The binder covered an exposed strand of a UrcA family protein from Sphingomonas, the glycine-containing loop that follows it, and a nearby patch built around a tryptophan. All structures and effects on binding described here were predicted by computation, and none was measured.

Target sequence: MIPLILGLLLAAPFSEIAHSVRIDHPAGPVHTDYRAQIDIRHQQLGVAAPGGRASTLRCRWQADLVVDRQARHAAGTLQRELRQEAVASGSRPGWCTANRAAITKDVASATKDMRGAVEALAARDAEMLRAELDQIGRVNT

Starting minibinder, 65 residues: QPKRQKLPPEEFNRRMEAIQARYAKLGPKFEFTDEDVEFFRKYAPPQNEEVEEPEDGEVFFVWNQ

Backbone model:
């Protein structure tokens, strides 16, 4: 009677992407860990008229890249969420609720090659981290 | 120019779920009612301006989930 929690984890077909960077800085090294996930948003579209049928329904979906960044330094840890919207999008006919599983598969297929996007986002984040560390060094001196 | 009325998001969702439940029950026999159309006309979020205009009596609707 307890396997439902494990079933939910097994039903998440988008593999989490992990990426780690070491940033050298005069105030000491920073070890950053990025954990990237895909977030799916759904939008139900339709046209209604009295007596009209459901044949005009469409479920539009959008996949966003969501990255949890933890930057560990001797002085502490900095956590930040990074997001890149609309890394994939699409639609299916019908109700969104009837298409949940099919859309999950569409997203998994469309996002299977996201490592490059995560690495690019991490490179931009590293520049911002160095700036933050520079600010901390100035305040402490 | 009639303005669309605001509805709390949770109430809009409940009414949309009721329409969806009717579809689940009726299947191919499902039809939008006058009440459904009036609900969409009154409360549906603004259309994307890039969508073609609906024909007479039709209402575009959008439901973000």

The binder's C-terminal strand and tail paired with the target backbone at H42, Q44, G46 and A48. Its first helix lay against target W95, while the next loop and second helix met target residues 48 to 54. Each design was made from the current lead, initially this sequence, and compared with it. Mutated positions always belong to the binder.

The first design combined F to Y at position 32 with V to T at position 59, and predicted binding was greatly reduced. Loop residue F32 had rested against target A48 and R53, and strand residue V59 had paired with the backbone of target A48. Both mutations added a hydroxyl, which is costly to bury without a partner, but no reliable pose emerged to confirm that explanation.

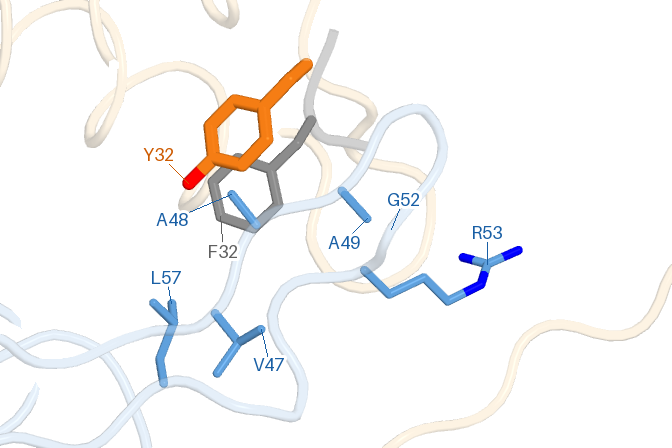
F to Y at position 32 is overlaid on the earlier pose near target A48, G52 and R53, with the old side chain gray, the new one orange and the target blue. Each close-up shows one of several predicted models, with close polar atoms joined by dashes; the description keeps to bonds found in a majority of the models.

Changing E to R at position 31 and F to W at position 32 was expected to reduce affinity sharply. E31 had touched target G51, and the F32 backbone had hydrogen-bonded to target G51 and G52. The new complex was uncertain; a bulkier ring, or a positive charge near target R53, may have unsettled this meeting of loops.

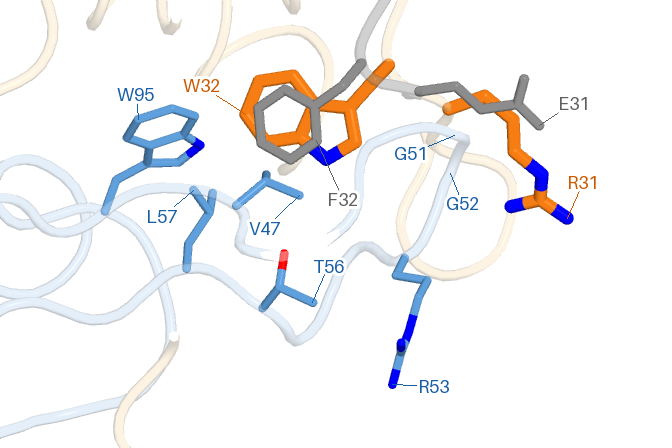
E to R at position 31 and F to W at position 32 appear near target G51, G52 and R53.

With F to V at position 60 and F to S at position 61, predicted binding fell steeply. In the binder's strand, F60 had covered target V47, while F61 had spanned target residues 45 to 48 and L57. Losing both rings probably stripped nonpolar cover from the paired strands, and the binder could not be placed reliably.

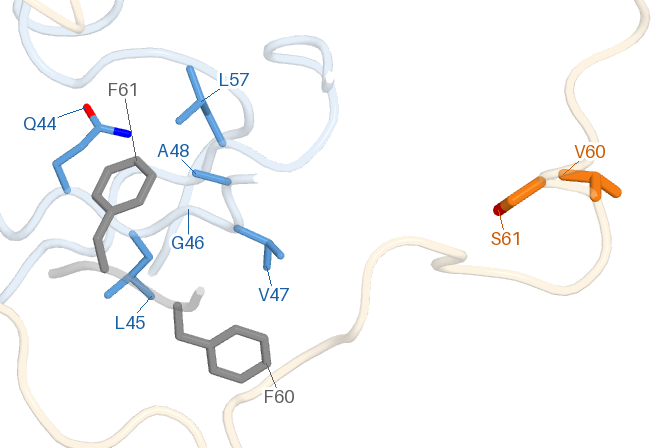
F to V at position 60 and F to S at position 61 are overlaid beside target G46, V47 and L57.

Mutating E to K at position 58, F to H at position 60 and N to E at position 64 greatly reduced predicted binding. E58 and F60 had both touched target V47, and N64 had hydrogen-bonded to target Q43. Charge and polarity changed all along the strand, and without a dependable pose I could not separate their effects.

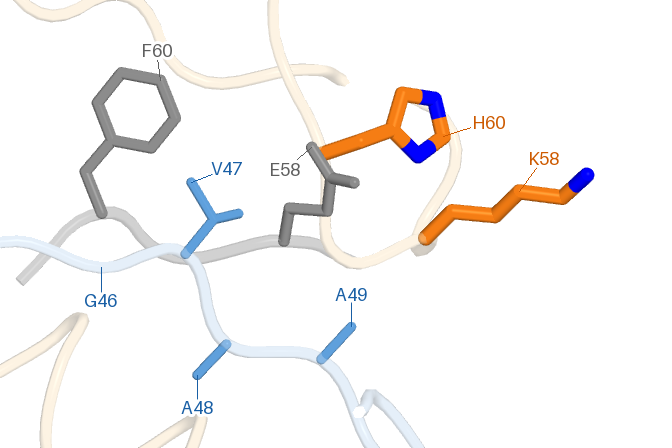
E to K at position 58 and F to H at position 60 are overlaid near target V47 and A49.

The pairing of F to L at position 32 with V to S at position 62 was expected to reduce affinity. L32 still reached target A48 and R53 but lost the backbone bond to target G51. S62 only grazed target Q43 and L45, where valine had packed, and binder F61 lost target L57. Looser packing at both sites was a plausible cause.

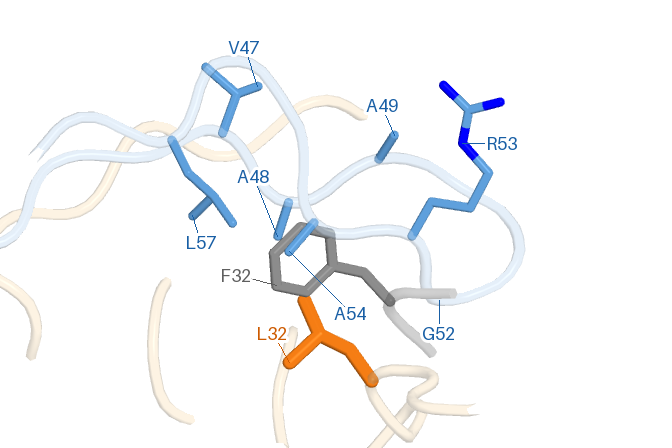
F to L at position 32 is shown with target A48, G52, R53 and A54.

Next came Y to D at position 23, F to N at position 61 and W to H at position 63, which left predicted binding much reduced. Y23, in the first helix, had leaned on target A54 and W95, and W63 had lain along target Q44. Three aromatic contacts, counting F61, gave way to smaller polar groups that presumably buried less surface. No trustworthy pose remained.

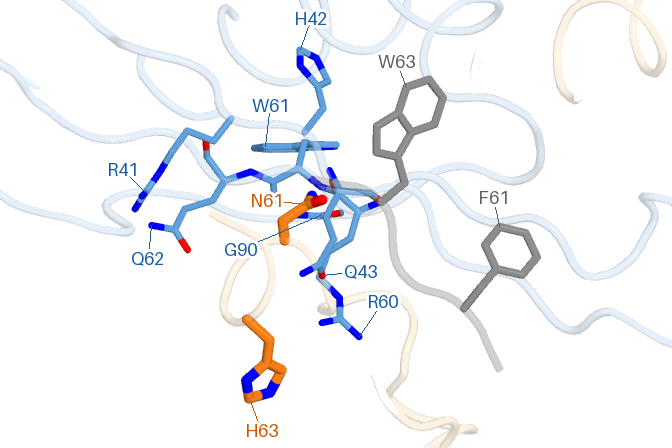
F to N at position 61 and W to H at position 63 are overlaid with target H42, Q43 and R60.

Introducing Q to E at position 5 and E to Y at position 31 was expected to enhance affinity. Position 5, in the N-terminal loop, made no lasting target contact either way. Where E31 had touched target G51, Y31 lay across target G52, R53 and A54 and hydrogen-bonded to the G52 backbone. Binder A24 also gained target W95, and binder F30 gained target S55 and L57. Tyrosine seemed the likelier contributor, since its ring and hydroxyl suit exposed backbone. Both mutations entered the current lead.

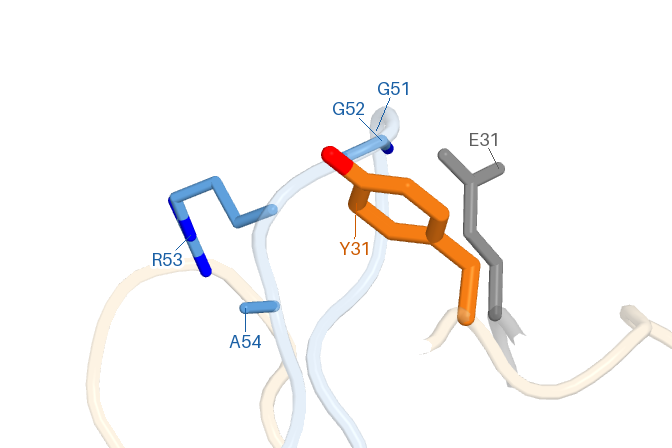
E to Y at position 31 is shown beside target G51, G52, R53 and A54.

Together, Q to L at position 20, D to Q at position 56 and F to V at position 61 reduced predicted binding severely. Helix residue Q20 had contacted target W95 and T97, and the loop backbone at D56 had bonded to target R53. Valine may have been too short to bridge target G46 and L57 as F61 had, though the new pose was unreliable.

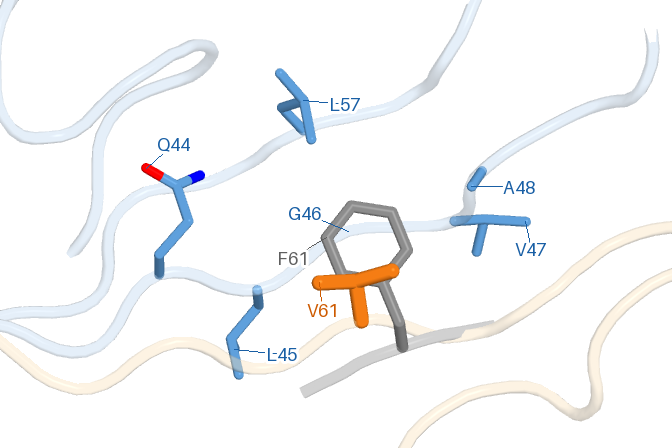
F to V at position 61 is shown with target G46, A48 and L57.

For F to N at position 30 with F to G at position 32, the prediction was a large reduction in affinity. N30 retained contact with target S55 and L57 and added backbone hydrogen bonds to S55. In the current lead, F32 had nestled among target A48, S55 and W95, whereas glycine merely brushed target A49 and S55. The extra hydrogen bonds apparently could not repay the lost aromatic packing.

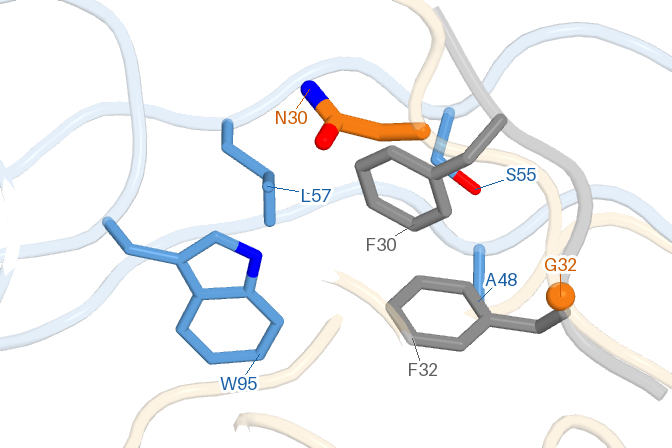
F to N at position 30 and F to G at position 32 appear with target A48, S55, L57 and W95.

A design carrying I to S at position 19 and F to Y at position 61 had far weaker predicted binding. Helix residue I19 had only skimmed target W95, so I suspected the added hydroxyl, which might fit poorly where F61 met target G46 and L57. The modelled complex was too uncertain to settle this.

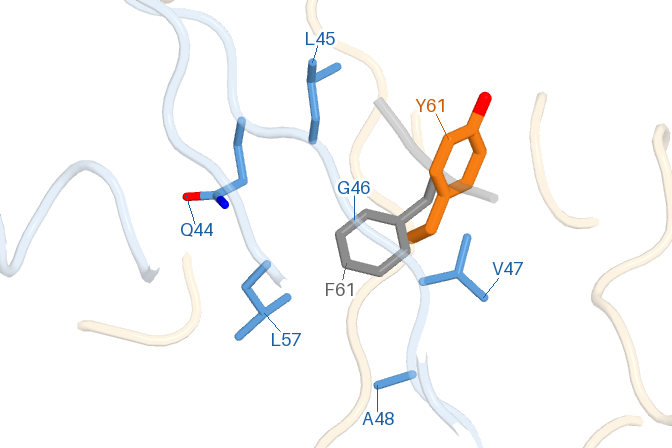
F to Y at position 61 appears beside target Q44, G46 and L57.

After E to A at position 58 and F to M at position 60, predicted binding was essentially unchanged. A58 kept target A49 but gave up target V47 and a salt bridge to target R53, and M60 made only glancing contact with target G46 and V47. Neither that salt bridge nor the ring at position 60 appeared essential. The current lead was retained.

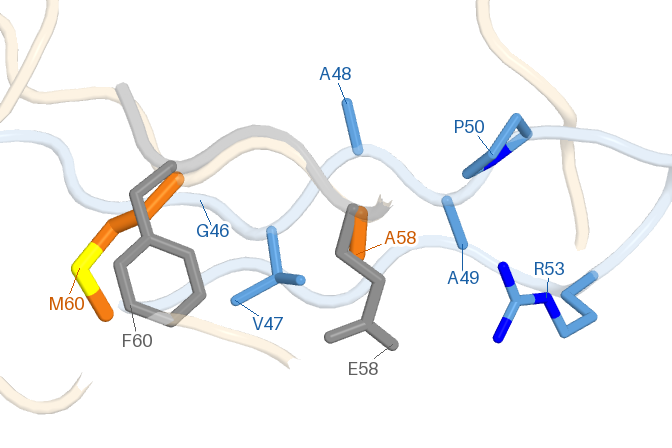
E to A at position 58 and F to M at position 60 appear near target V47, A49 and R53.

Combining Q to E at position 20, A to E at position 24 and V to L at position 51 improved predicted binding. E20 stayed against target W95 and T97, while E24 traded alanine's contact with target W95 for a hydrogen bond to T97. In the loop before the strand, V51 had lacked a steady partner, but the longer leucine reached target L45, G46, V47 and R58. Binder Y23 gained target T97 and A98, and binder F30 shifted from target S55 and L57 to W95. Added nonpolar burial and a better seated helix could both have contributed, and all three mutations were carried forward.

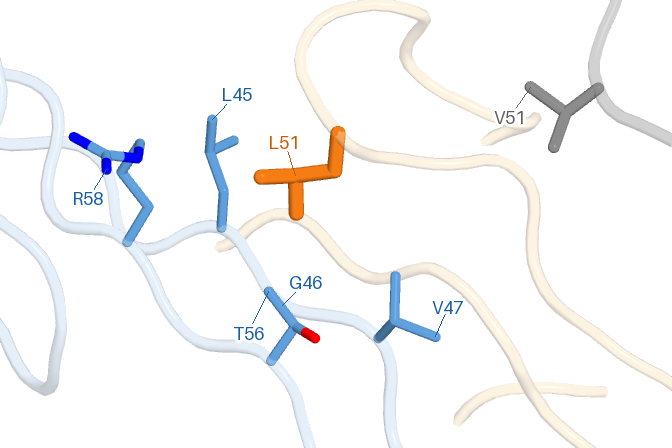
V to L at position 51 is shown near target L45, V47 and R58, with the old binder overlaid on the new pose.

Changing E to Q at position 20 and F to M at position 32 was expected to reduce affinity. Q20 made the same contacts as glutamate, but M32 held only target A48 and W95, losing target S55 and L57. The flexible methionine probably filled this site less fully than a flat ring.

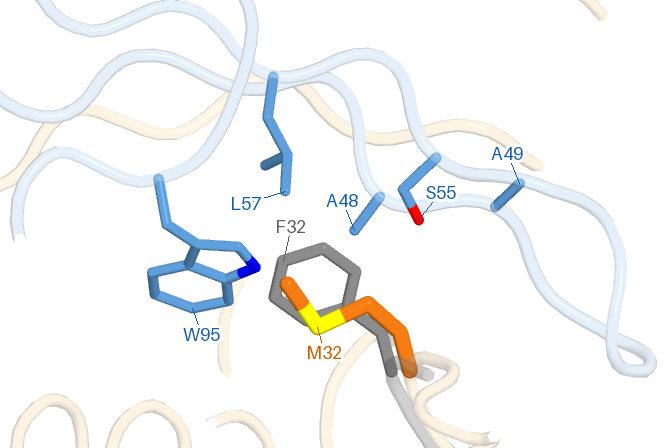
F to M at position 32 is shown among target A48, S55, L57 and W95.

With E to A at position 50, F to L at position 60 and F to Y at position 61, predicted binding was greatly reduced. Loop residue E50 had formed a salt bridge with target R60 and, like binder F60, touched target L45. Alanine could not keep that charge pair, and tyrosine again put a hydroxyl at a largely nonpolar site. No credible pose distinguished these explanations.

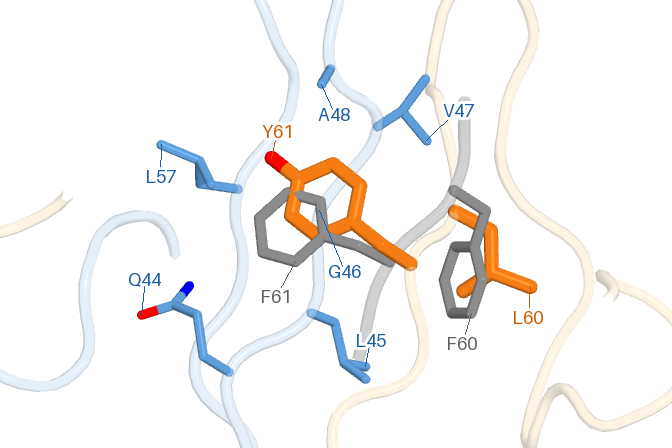
F to L at position 60 and F to Y at position 61 are overlaid near target L45, G46 and L57.

Mutating Y to W at position 23 and F to L at position 32 was expected to reduce affinity substantially. Y23 had fitted against target W95, T97 and A98, and F32 had also touched W95. Enlarging one side chain while shrinking the other may have spoiled the fit around that tryptophan, although the resulting arrangement was unclear.

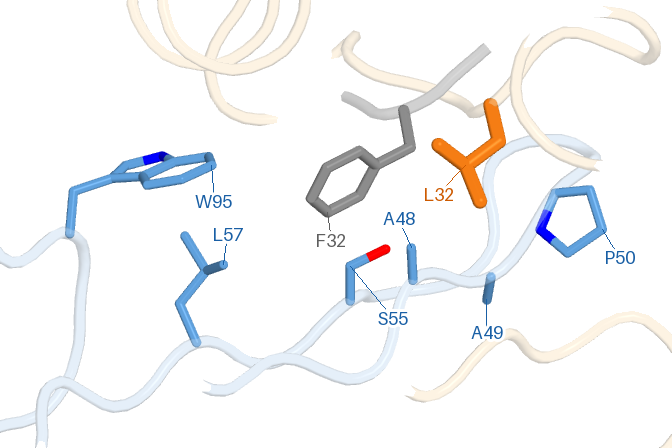
F to L at position 32 appears with target A48, S55, L57 and W95.

The combination of E to P at position 55 and F to Y at position 61 sharply reduced predicted binding. E55 had no steady target contact, whereas F61 had touched target Q44, G46, A48 and L57. Another unreliable pose with Y61 strengthened my suspicion of the hydroxyl, though proline could also have distorted the binder's loop.

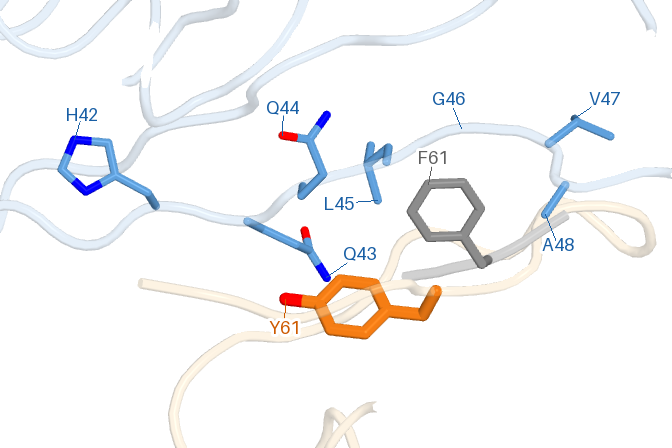
F to Y at position 61 is shown along target Q44, G46 and A48.

Replacing three residues, Y to A at position 23, E to D at position 50 and P to D at position 54, left predicted binding far lower. Alanine removed the ring beside target W95, D50 shortened the reach toward target R60, and D54 put a charge where proline had touched nonpolar target V47. Any could have mattered, and the binder's placement was uncertain.

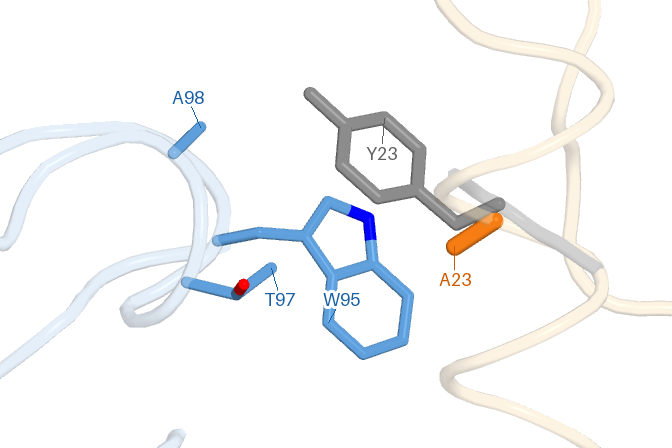
Y to A at position 23 is overlaid beside target W95, T97 and A98.

A design with E to S at position 20 and E to S at position 24 was expected to have reduced affinity. Both serines touched target W95, and S20 took over the hydrogen bond to target T97. However, binder Y23 lost target T97 and A98, and binder E50 lost target L45. The helix may have sat less favorably, despite contacts gained by binder F30 and Y31.

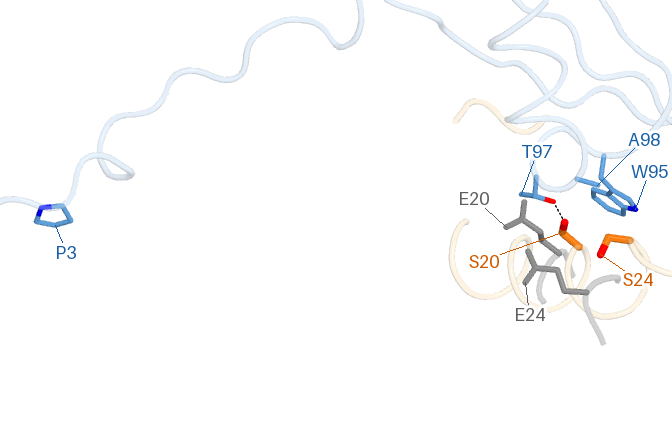
E to S at positions 20 and 24 is shown near target W95, T97 and A98.

The best design overall carried Q to E at positions 5 and 20, A to E at position 24, E to Y at position 31 and V to L at position 51. Its interface was modelled with confidence, and predicted binding was greatly improved over the start.

Final sequence: QPKREKLPPEEFNRRMEAIEARYEKLGPKFYFTDEDVEFFRKYAPPQNEELEEPEDGEVFFVWNQ

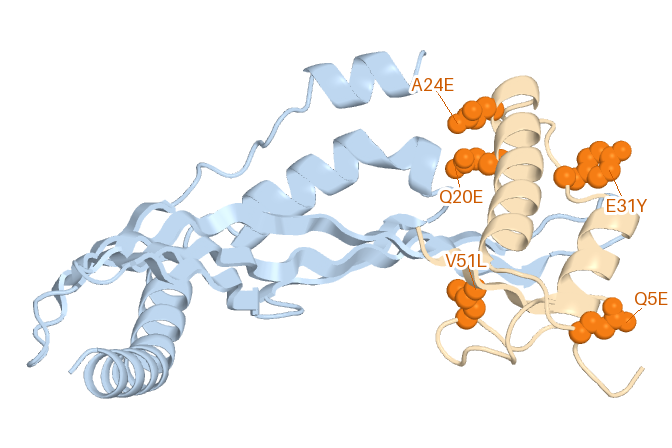
The final complex shows the target in pale blue and the binder in pale orange, with side chains that differ from the start as orange spheres.

The predictions favored a binder that paired its strand with target residues 42 to 48 and kept phenylalanine at positions 32 and 61, both against target A48 and L57. Every design replacing either ring fared worse, even with tyrosine, although other mutations always came along. Around target W95 and T97, the favored set was Y23 with glutamates at 20 and 24. Elsewhere it was tyrosine at 31 against the target loop, leucine at 51 over target L45 and V47, and glutamate at 50 facing target R60. Binder positions 58 and 60 tolerated alanine and methionine. The predictions argued against shrinking, enlarging or adding polarity to the two central phenylalanines, and against trading broad side-chain packing for small polar residues, even ones that made hydrogen bonds.